# Editing a minibinder against a carboxy-lyase-like protein

The target was the 3-octaprenyl-4-hydroxybenzoate carboxy-lyase-like C-terminal domain-containing protein from Pseudomonadota.

Target sequence: MAVVSIKKQYAGHAKRVMFGIWSFLRQFMYTKFIIVVDDDIDVRDWKEVVWAIATRVDPVRDTLLVENTPIDYLDFASPVSGLGGKMGLDATNKWPGEAQREWGTPIVMDAAVKAKVDGMWGELGL

Starting binder sequence: HRLVREVELTGLSMAEAVELAFDLAYDEFGEDIQFLILIKDTDDEIVIWLYTNNGEVEIIITADGSVIRIYRN

In silico complex, binder last:
Amino acid sequence: MAVVSIKKQYAGHAKRVMFGIWSFLRQFMYTKFIIVVDDDIDVRDWKEVVWAIATRVDPVRDTLLVENTPIDYLDFASPVSGLGGKMGLDATNKWPGEAQREWGTPIVMDAAVKAKVDGMWGELGL
Amino acid sequence: HRLVREVELTGLSMAEAVELAFDLAYDEFGEDIQFLILIKDTDDEIVIWLYTNNGEVEIIITADGSVIRIYRN
Repeated sequence: MAVVSIKKQYAGHAKRVMFGIWSFLRQFMYTKFIIVVDDDIDVRDWKEVVWAIATRVDPVRDTLLVENTPIDYLDFASPVSGLGGKMGLDATNKWPGEAQREWGTPIVMDAAVKAKVDGMWGELGL
Repeated sequence: HRLVREVELTGLSMAEAVELAFDLAYDEFGEDIQFLILIKDTDDEIVIWLYTNNGEVEIIITADGSVIRIYRN
């Protein structure tokens, strides 16, 4: 799985990044999942990545699915040896032309709210 | 993180620099199963975090692809 933060510069930029990674970077030949987020998301914080997915993604609009792609022979989740599906997820803020409605002001996780949630997890001992 | 490798290059595209950076990382640490790759693309640099069974590797590439730095956690 790859998670990529970008400084978004144009409509469709996330998909261009997905195609660029899969087509031009041989180390990603078997990468099944690519998630693209804006540069306001810390990719090292899974709570922020999940928040971006929950608040910025329409599953039908923002999902790229491709069948019959190269998959690692040792990946037994694939439908056949060496071939399977790939998924790209555009979790960026949507620009004019990417959404049919006006995009709202991005909600960012407030530092005080994040600190409170992190503290609650520590108190639960989980 | 400690610096393990630094390379200066000329004439590489960003894609070529990324591919070389992965090759240098594999030479230093061997091939491991990479479950997660995190990428931060900025105006000044690309930062790549590789999460393996043996720990975290950090790769920093300047935006022009001229310098590759590799760190180990």

All structures and binding outcomes described here were computed, not measured.

## Variant 1: glutamate 19 to glutamine and aspartate 43 to glutamine

Swapped into the starting binder, the first parent, these two edits impaired predicted binding. The binder's Glu19, on helix 1, had formed a salt bridge with target Arg26, and its Asp43, in a loop, another with target Lys7. The neutral glutamines lost both, although Gln19 still hydrogen-bonded to the target. Either loss may have mattered, and the parent was kept.

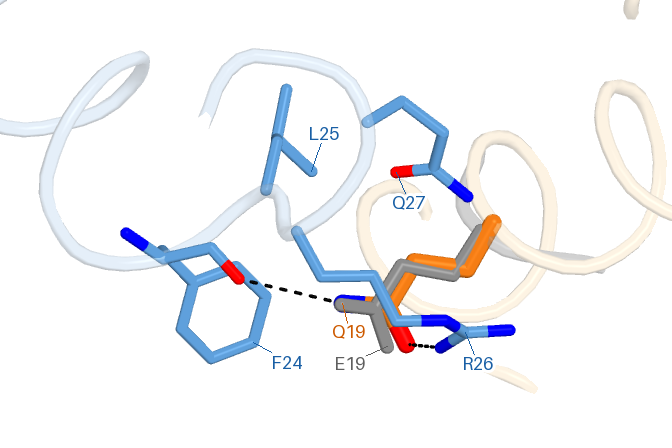
Glutamate 19 to glutamine, with the old side chain in gray, the new one in orange, and target Phe24, Leu25, Arg26 and Gln27 in blue. Each close-up shows one of several predicted models, with close polar atoms joined by dashes; some don't hold up in repeat predictions, and the text doesn't count them.

## Variant 2: glutamate 19 to arginine

Following the edit of glutamate 19 to arginine, predicted binding was reduced. Arg19 lay against target Phe24 but gave up glutamate's contacts with target Arg26 and Gln27. A new hydrogen bond from binder Asp23 to that glutamine did not compensate. A long, positive side chain probably fitted poorly beside the target's own arginine.

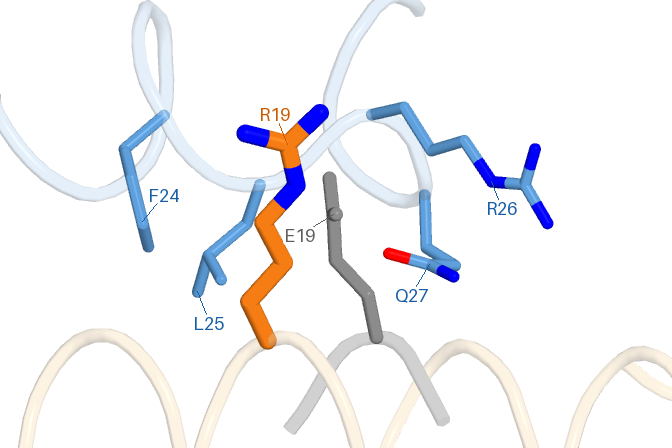
Glutamate 19 to arginine, beside target Phe24 through Gln27.

## Variant 3: lysine 40 to leucine

With lysine 40 changed to leucine, the binder was predicted to bind more loosely. Both residues, on strand 2, only grazed target Ser5, so direct contacts did not explain the result. Elsewhere, binder Glu19 lost its hold on target Gln27, suggesting an indirect effect on how the helix sat.

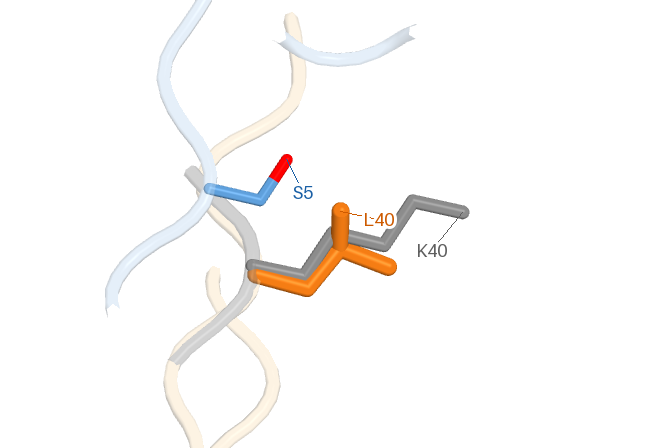
Lysine 40 to leucine, near target Ser5.

## Variant 4: glutamate 19 to tryptophan and aspartate 23 to glutamate

Introduced together, these helix 1 edits weakened modelled binding. Binder Glu23 preserved the salt bridge that aspartate had made with target Arg26, while Trp19 traded glutamate's polar contacts for packing against target Phe24 and Leu25. Binder Tyr26 gained contact with target Gln27, but binder Ile39 lost target Phe28. The bulky ring may have been a poor exchange for hydrogen bonds, though neither edit was tried alone.

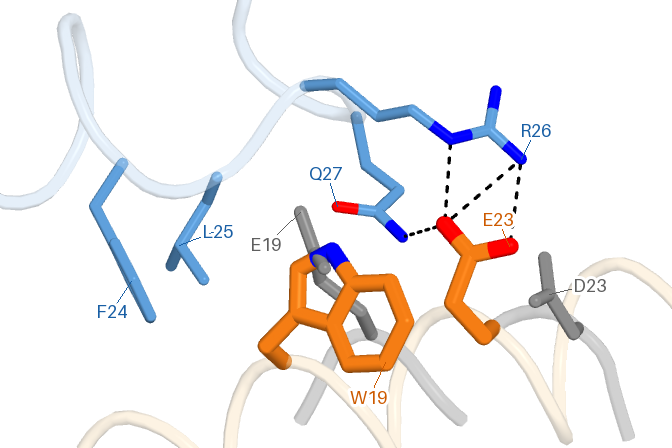
Glutamate 19 to tryptophan and aspartate 23 to glutamate, with target Phe24 through Gln27.

## Variant 5: tyrosine 51 to leucine

After the edit of tyrosine 51 to leucine, predicted binding was essentially unaltered. The tyrosine, on strand 3, had only brushed target Arg44, and leucine made no lasting contact, so there was apparently little to lose. The starting binder remained the parent.

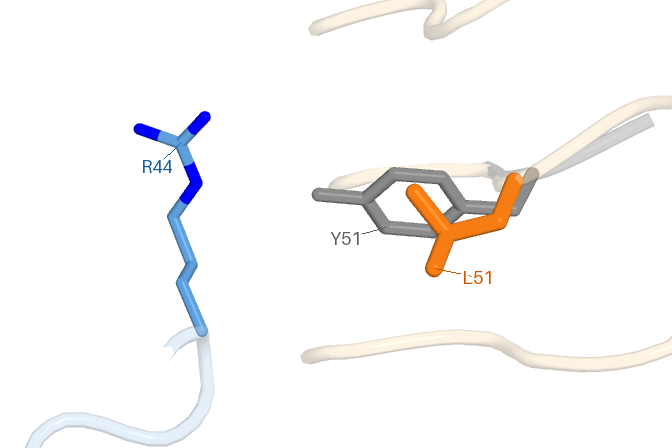
Tyrosine 51 to leucine, near target Arg44.

## Variant 6: glutamate 19 to asparagine

With glutamate 19 changed to asparagine, the binder was predicted to bind more tightly. Asn19 gave up the salt bridge and the contacts with target Gln27. It hydrogen-bonded to the backbone of target Phe24 as well as Arg26, and rested against target Leu25 and Arg26.

An amide can both donate and accept hydrogen bonds, and asparagine's short reach probably matched this stretch of backbone. Here, geometry seemed to count for more than complementary charge. This variant became the parent.

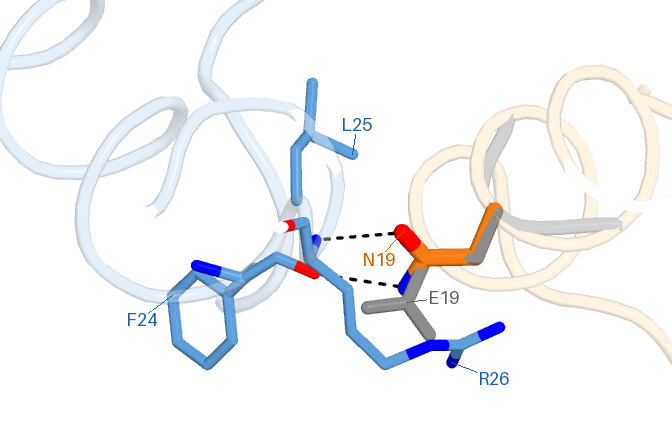
Glutamate 19 to asparagine, with the old binder laid onto the new pose beside target Phe24, Leu25 and Arg26.

## Variant 7: asparagine 19 to aspartate and glutamate 56 to lysine

Placed in the new parent, these edits impaired computed binding. Binder Asp19 kept the hydrogen bond to the backbone of target Arg26 but lost the one to Phe24, consistent with a carboxylate having no hydrogen to donate. On the binder's strand 4, Lys56 lost glutamate's salt bridge with target Arg44. The two effects could not be separated, and neither edit was kept.

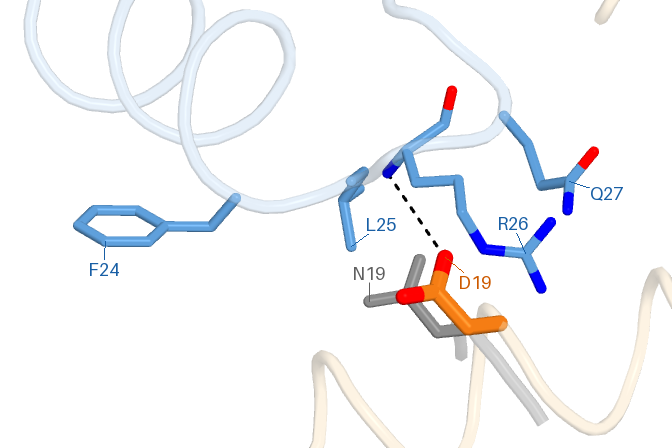
Asparagine 19 to aspartate, beside target Phe24 through Gln27.

## Variant 8: alanine 15 to tyrosine and aspartate 41 to isoleucine

Following these two edits, predicted binding was enhanced. On the binder's helix 1, Ala15 had scarcely reached target Phe24 and Leu25, whereas Tyr15 lay against both and against target Gly20. On strand 2, binder Ile41 kept the backbone hydrogen bond with target Ser5, while packing shifted from target Ile6 to Val4. Binder Ile37 also gained contact with target Gln27.

Both edits plausibly covered more of the target's nonpolar surface, but neither could be credited alone. Both were carried forward.

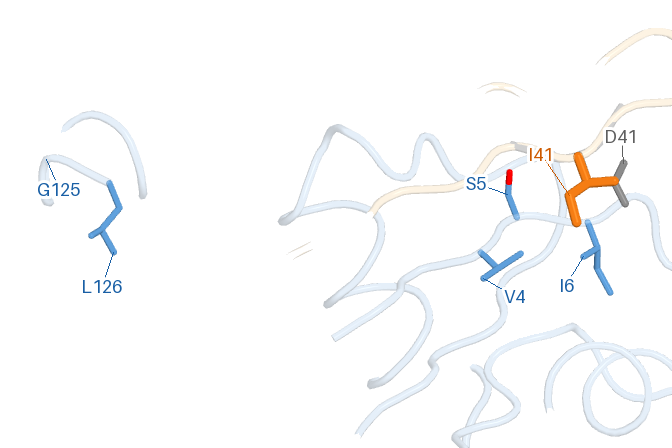
Aspartate 41 to isoleucine, with target Val4, Ser5, Ile6, Gly125 and Leu126.

## Variant 9: tyrosine 15 to arginine

Changing tyrosine 15 to arginine gave a binder expected to bind more loosely. Arg15 still touched target Phe24 but no longer covered Gly20 or Leu25. Binder Leu36 also lost contact with target Met1, and binder Ile37 with target Gln27. A flexible, charged side chain was probably ill suited to the hydrophobic patch the ring had covered.

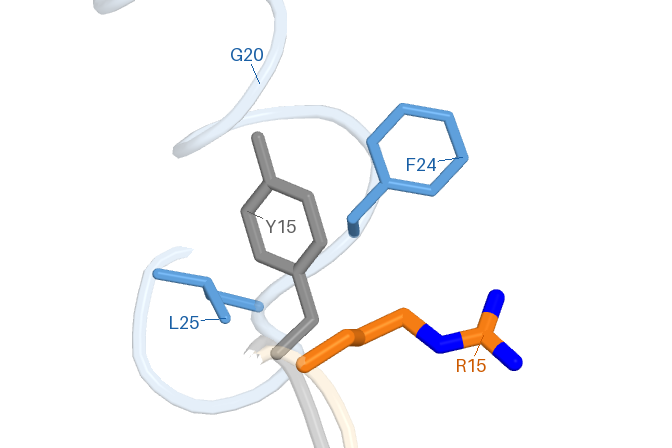
Tyrosine 15 to arginine, with target Gly20, Phe24 and Leu25.

## Variant 10: isoleucine 37 to leucine

Swapped into the parent, isoleucine 37 to leucine greatly impaired predicted binding. Leu37 retained the backbone hydrogen bonds with target Met1 and Val3 and the contact with Phe28, but touched target Ala2 in place of Gln27. Binder Leu36 again lost target Met1.

These shifts seemed modest for so large an effect. Isoleucine branches next to the backbone and favors strands, so it may have both steadied strand 2 and filled a space that its isomer could not.

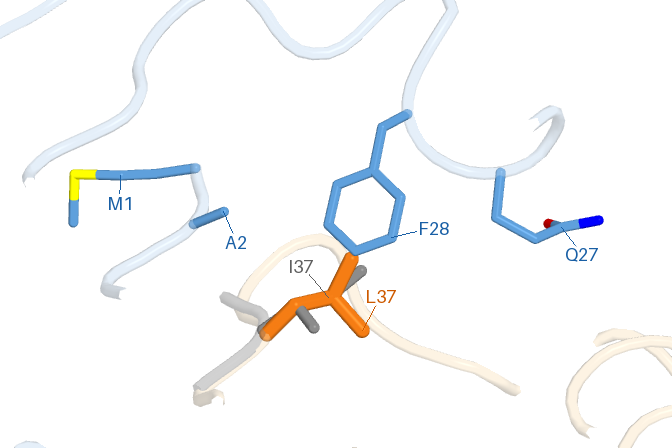
Isoleucine 37 to leucine, among target Met1, Ala2, Gln27 and Phe28.

## Variant 11: phenylalanine 35 to leucine

After the edit of phenylalanine 35 to leucine, modelled binding was about the same. This loop position met target Met1 through a backbone hydrogen bond, which either residue could supply. The edit was not kept.

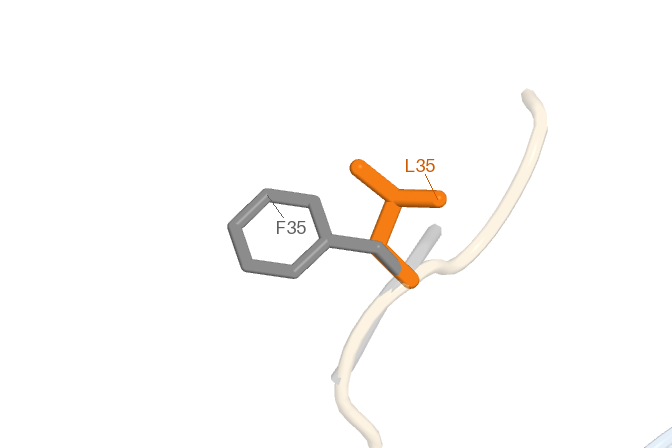
Phenylalanine 35 to leucine, with no target residue close enough to be drawn.

## Variant 12: leucine 38 to aspartate and isoleucine 41 to tyrosine

With these strand 2 edits, the binder was predicted to bind much like the parent. Asp38 kept leucine's contact with target Val43 but lost Val3 and Arg44, while Tyr41 reached target Ile6 as well as Val4. Binder Asp43 gained packing against target Lys7, and binder Tyr51 a hydrogen bond to target Arg44. Gains may have offset losses, and the parent was retained.

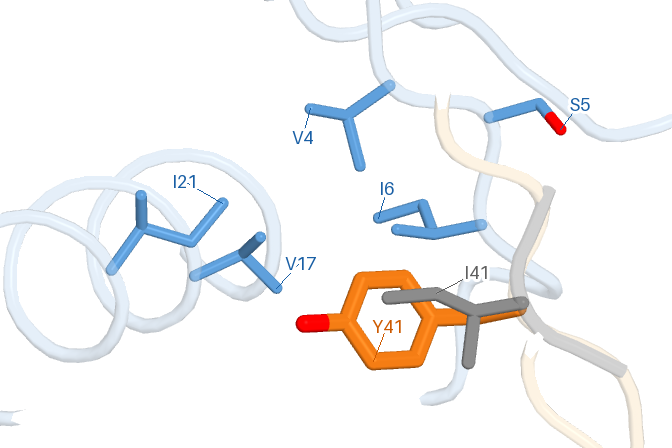
Isoleucine 41 to tyrosine, with target Val4, Ser5, Ile6, Val17 and Ile21.

## Variant 13: phenylalanine 35 to proline

Introduced into the parent, phenylalanine 35 to proline boosted predicted binding. The backbone hydrogen bond with target Met1 persisted, so the contacts offered no explanation. Proline restricts backbone motion and may have held the loop in a shape suited to strand pairing, which leucine would not have done. This variant became the parent.

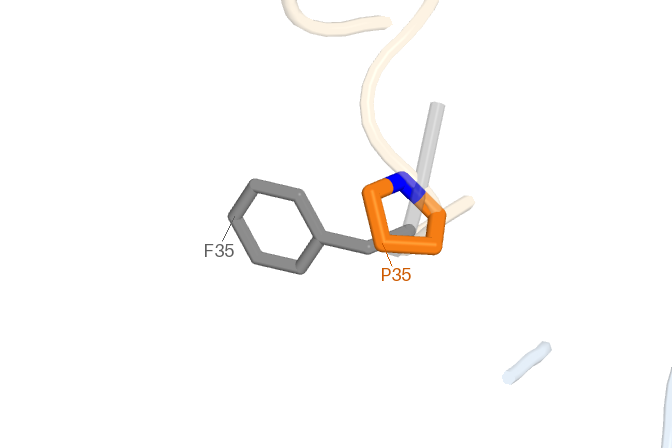
Phenylalanine 35 to proline, with no target residue near enough to show.

## Variant 14: glutamate 56 to aspartate

Following the edit of glutamate 56 to aspartate, computed binding was essentially unchanged. The shorter side chain lost the salt bridge with target Arg44, suggesting that this pairing contributed little. In hindsight, that pointed toward binder Asp19 in variant 7, although the charge reversal at position 56 might also have been costly.

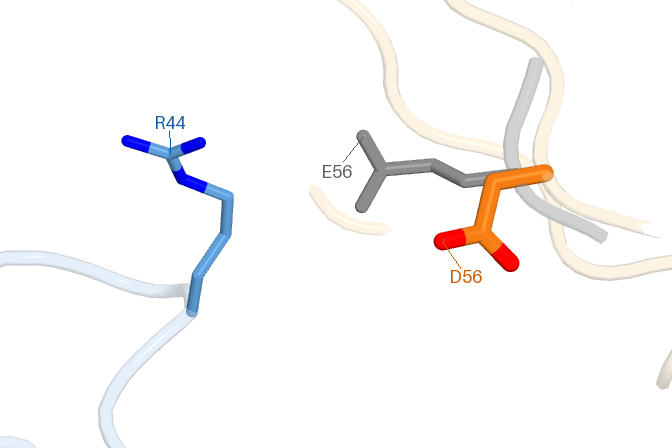
Glutamate 56 to aspartate, near target Arg44.

## Variant 15: tyrosine 15 to leucine and tyrosine 51 to lysine

Carrying both edits, the binder was expected to bind about as well as the parent. Leu15 lost target Gly20 but still covered Phe24 and Leu25, and Lys51 gave up only a glancing contact with target Arg44. Set beside the arginine variant, this suggested that position 15 needed hydrophobic bulk more than an aromatic ring.

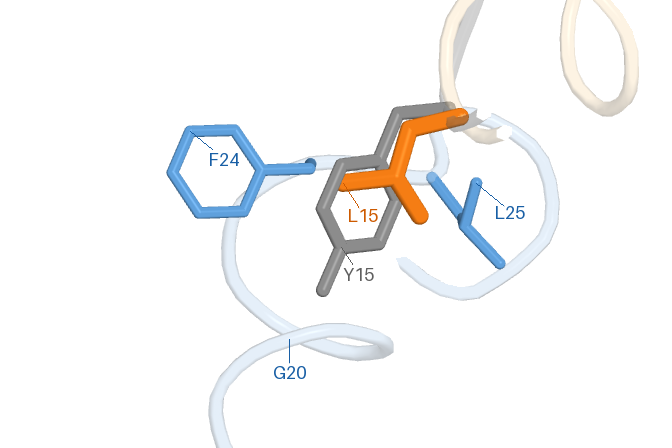
Tyrosine 15 to leucine, with target Gly20, Phe24 and Leu25.

## Variant 16: tryptophan 49 to glutamine

Placed in the parent, tryptophan 49 to glutamine did not appreciably alter predicted binding. The ring, on strand 3, had rested on target Val43 and Arg44, whereas glutamine hardly reached the arginine. Binder Glu56 also lost its salt bridge. This side of the interface appeared to contribute little.

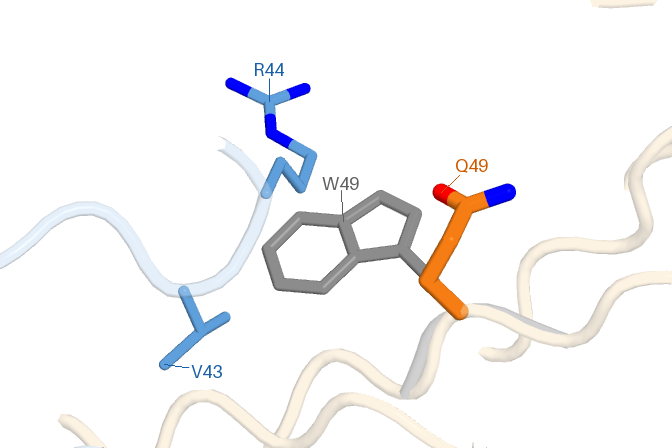
Tryptophan 49 to glutamine, beside target Val43 and Arg44.

## Variant 17: phenylalanine 22 to tryptophan and proline 35 to methionine

Following these edits, predicted binding was greatly reduced. On helix 1, binder Trp22 kept phenylalanine's contacts with target Gln27 and Phe28 and added a hydrogen bond to the glutamine. However, binder Tyr26 and Ile37 both lost their contacts with that residue, perhaps crowded out by the larger ring. Binder Met35 kept the backbone bond to target Met1 but lacked proline's rigidity, so both edits may have contributed.

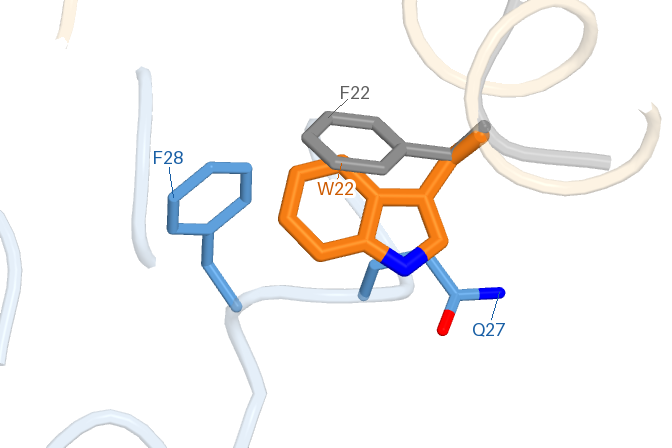
Phenylalanine 22 to tryptophan, against target Gln27 and Phe28.

## Variant 18: lysine 40 to arginine and isoleucine 41 to methionine

With these two edits, the binder was modelled to bind much as the parent did. Arg40, like lysine, only skimmed target Ser5. Met41 preserved the backbone bond to that serine and the packing against target Val4, and also reached Ile6. Both edits conserved side-chain character, which probably explained the tolerance.

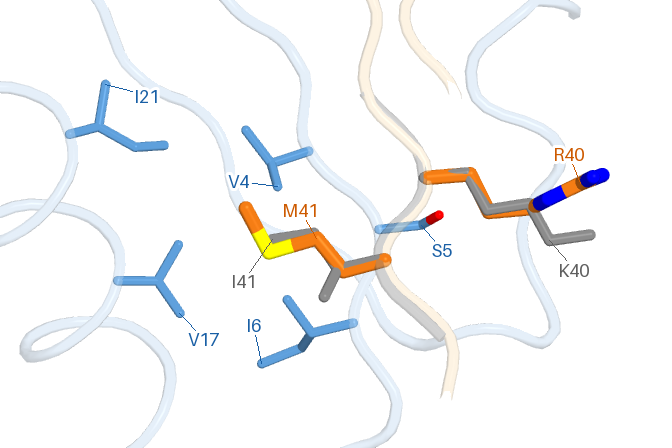
Lysine 40 to arginine and isoleucine 41 to methionine, with target Val4, Ser5, Ile6, Val17 and Ile21.

## Variant 19: leucine 38 to tyrosine and lysine 40 to glutamate

Swapped into the parent, these edits left predicted binding about the same. Binder Tyr38 kept leucine's contacts with target Val3, Val43 and Arg44 and added packing and a hydrogen bond with target Trp46, which binder Leu36 now touched too. Binder Glu40 stayed at the fringe of target Ser5. The added contacts brought no evident net benefit, and neither edit was kept.

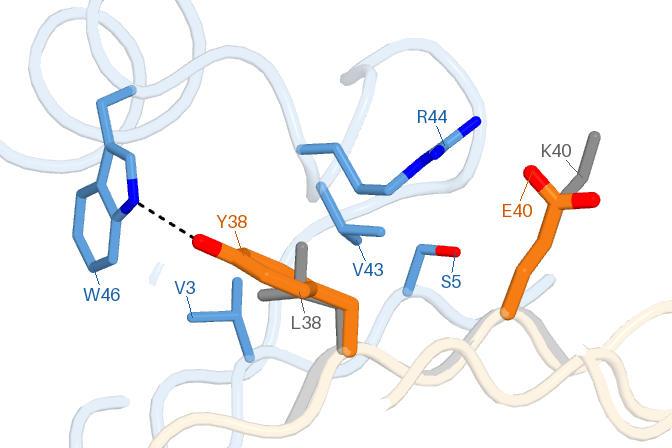
Leucine 38 to tyrosine and lysine 40 to glutamate, with target Val3, Ser5, Val43, Arg44 and Trp46.

## The final design and what the target favors

The best design was variant 13, which combined alanine 15 to tyrosine, glutamate 19 to asparagine, phenylalanine 35 to proline and aspartate 41 to isoleucine. Its predicted binding was far better than the starting binder's, and its interface was modelled with confidence.

Final binder sequence: HRLVREVELTGLSMYEAVNLAFDLAYDEFGEDIQPLILIKITDDEIVIWLYTNNGEVEIIITADGSVIRIYRN

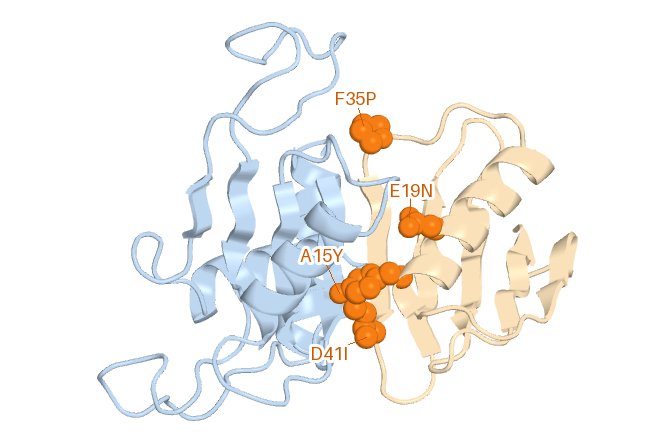
The final complex, with the target in pale blue, the binder in pale orange and the side chains that differ from the start as orange spheres.

The predictions favored a binder that paired its backbone at positions 35, 37, 39 and 41 with target Met1, Val3 and Ser5. Along this stretch they preferred proline at 35 and, strongly, isoleucine over leucine at 37. Position 41 accepted several large hydrophobic residues, and position 40 accepted either charge, though both findings came from paired edits.

On helix 1, they favored tyrosine or leucine at 15 over target Phe24 and Leu25, and asparagine at 19 to hydrogen-bond with the neighboring target backbone. Binder Phe22, Tyr26 and Ile37 gathered around target Gln27, and losses of contact there repeatedly accompanied weaker predicted binding. Binder positions 38, 49, 51 and 56, near target Arg44, were more forgiving.

The predictions argued against arginine at binder positions 15 or 19 and leucine at 37 or 40. Less certainly, because other edits came with them, they also disfavored aspartate, glutamine or tryptophan at 19 and tryptophan at 22.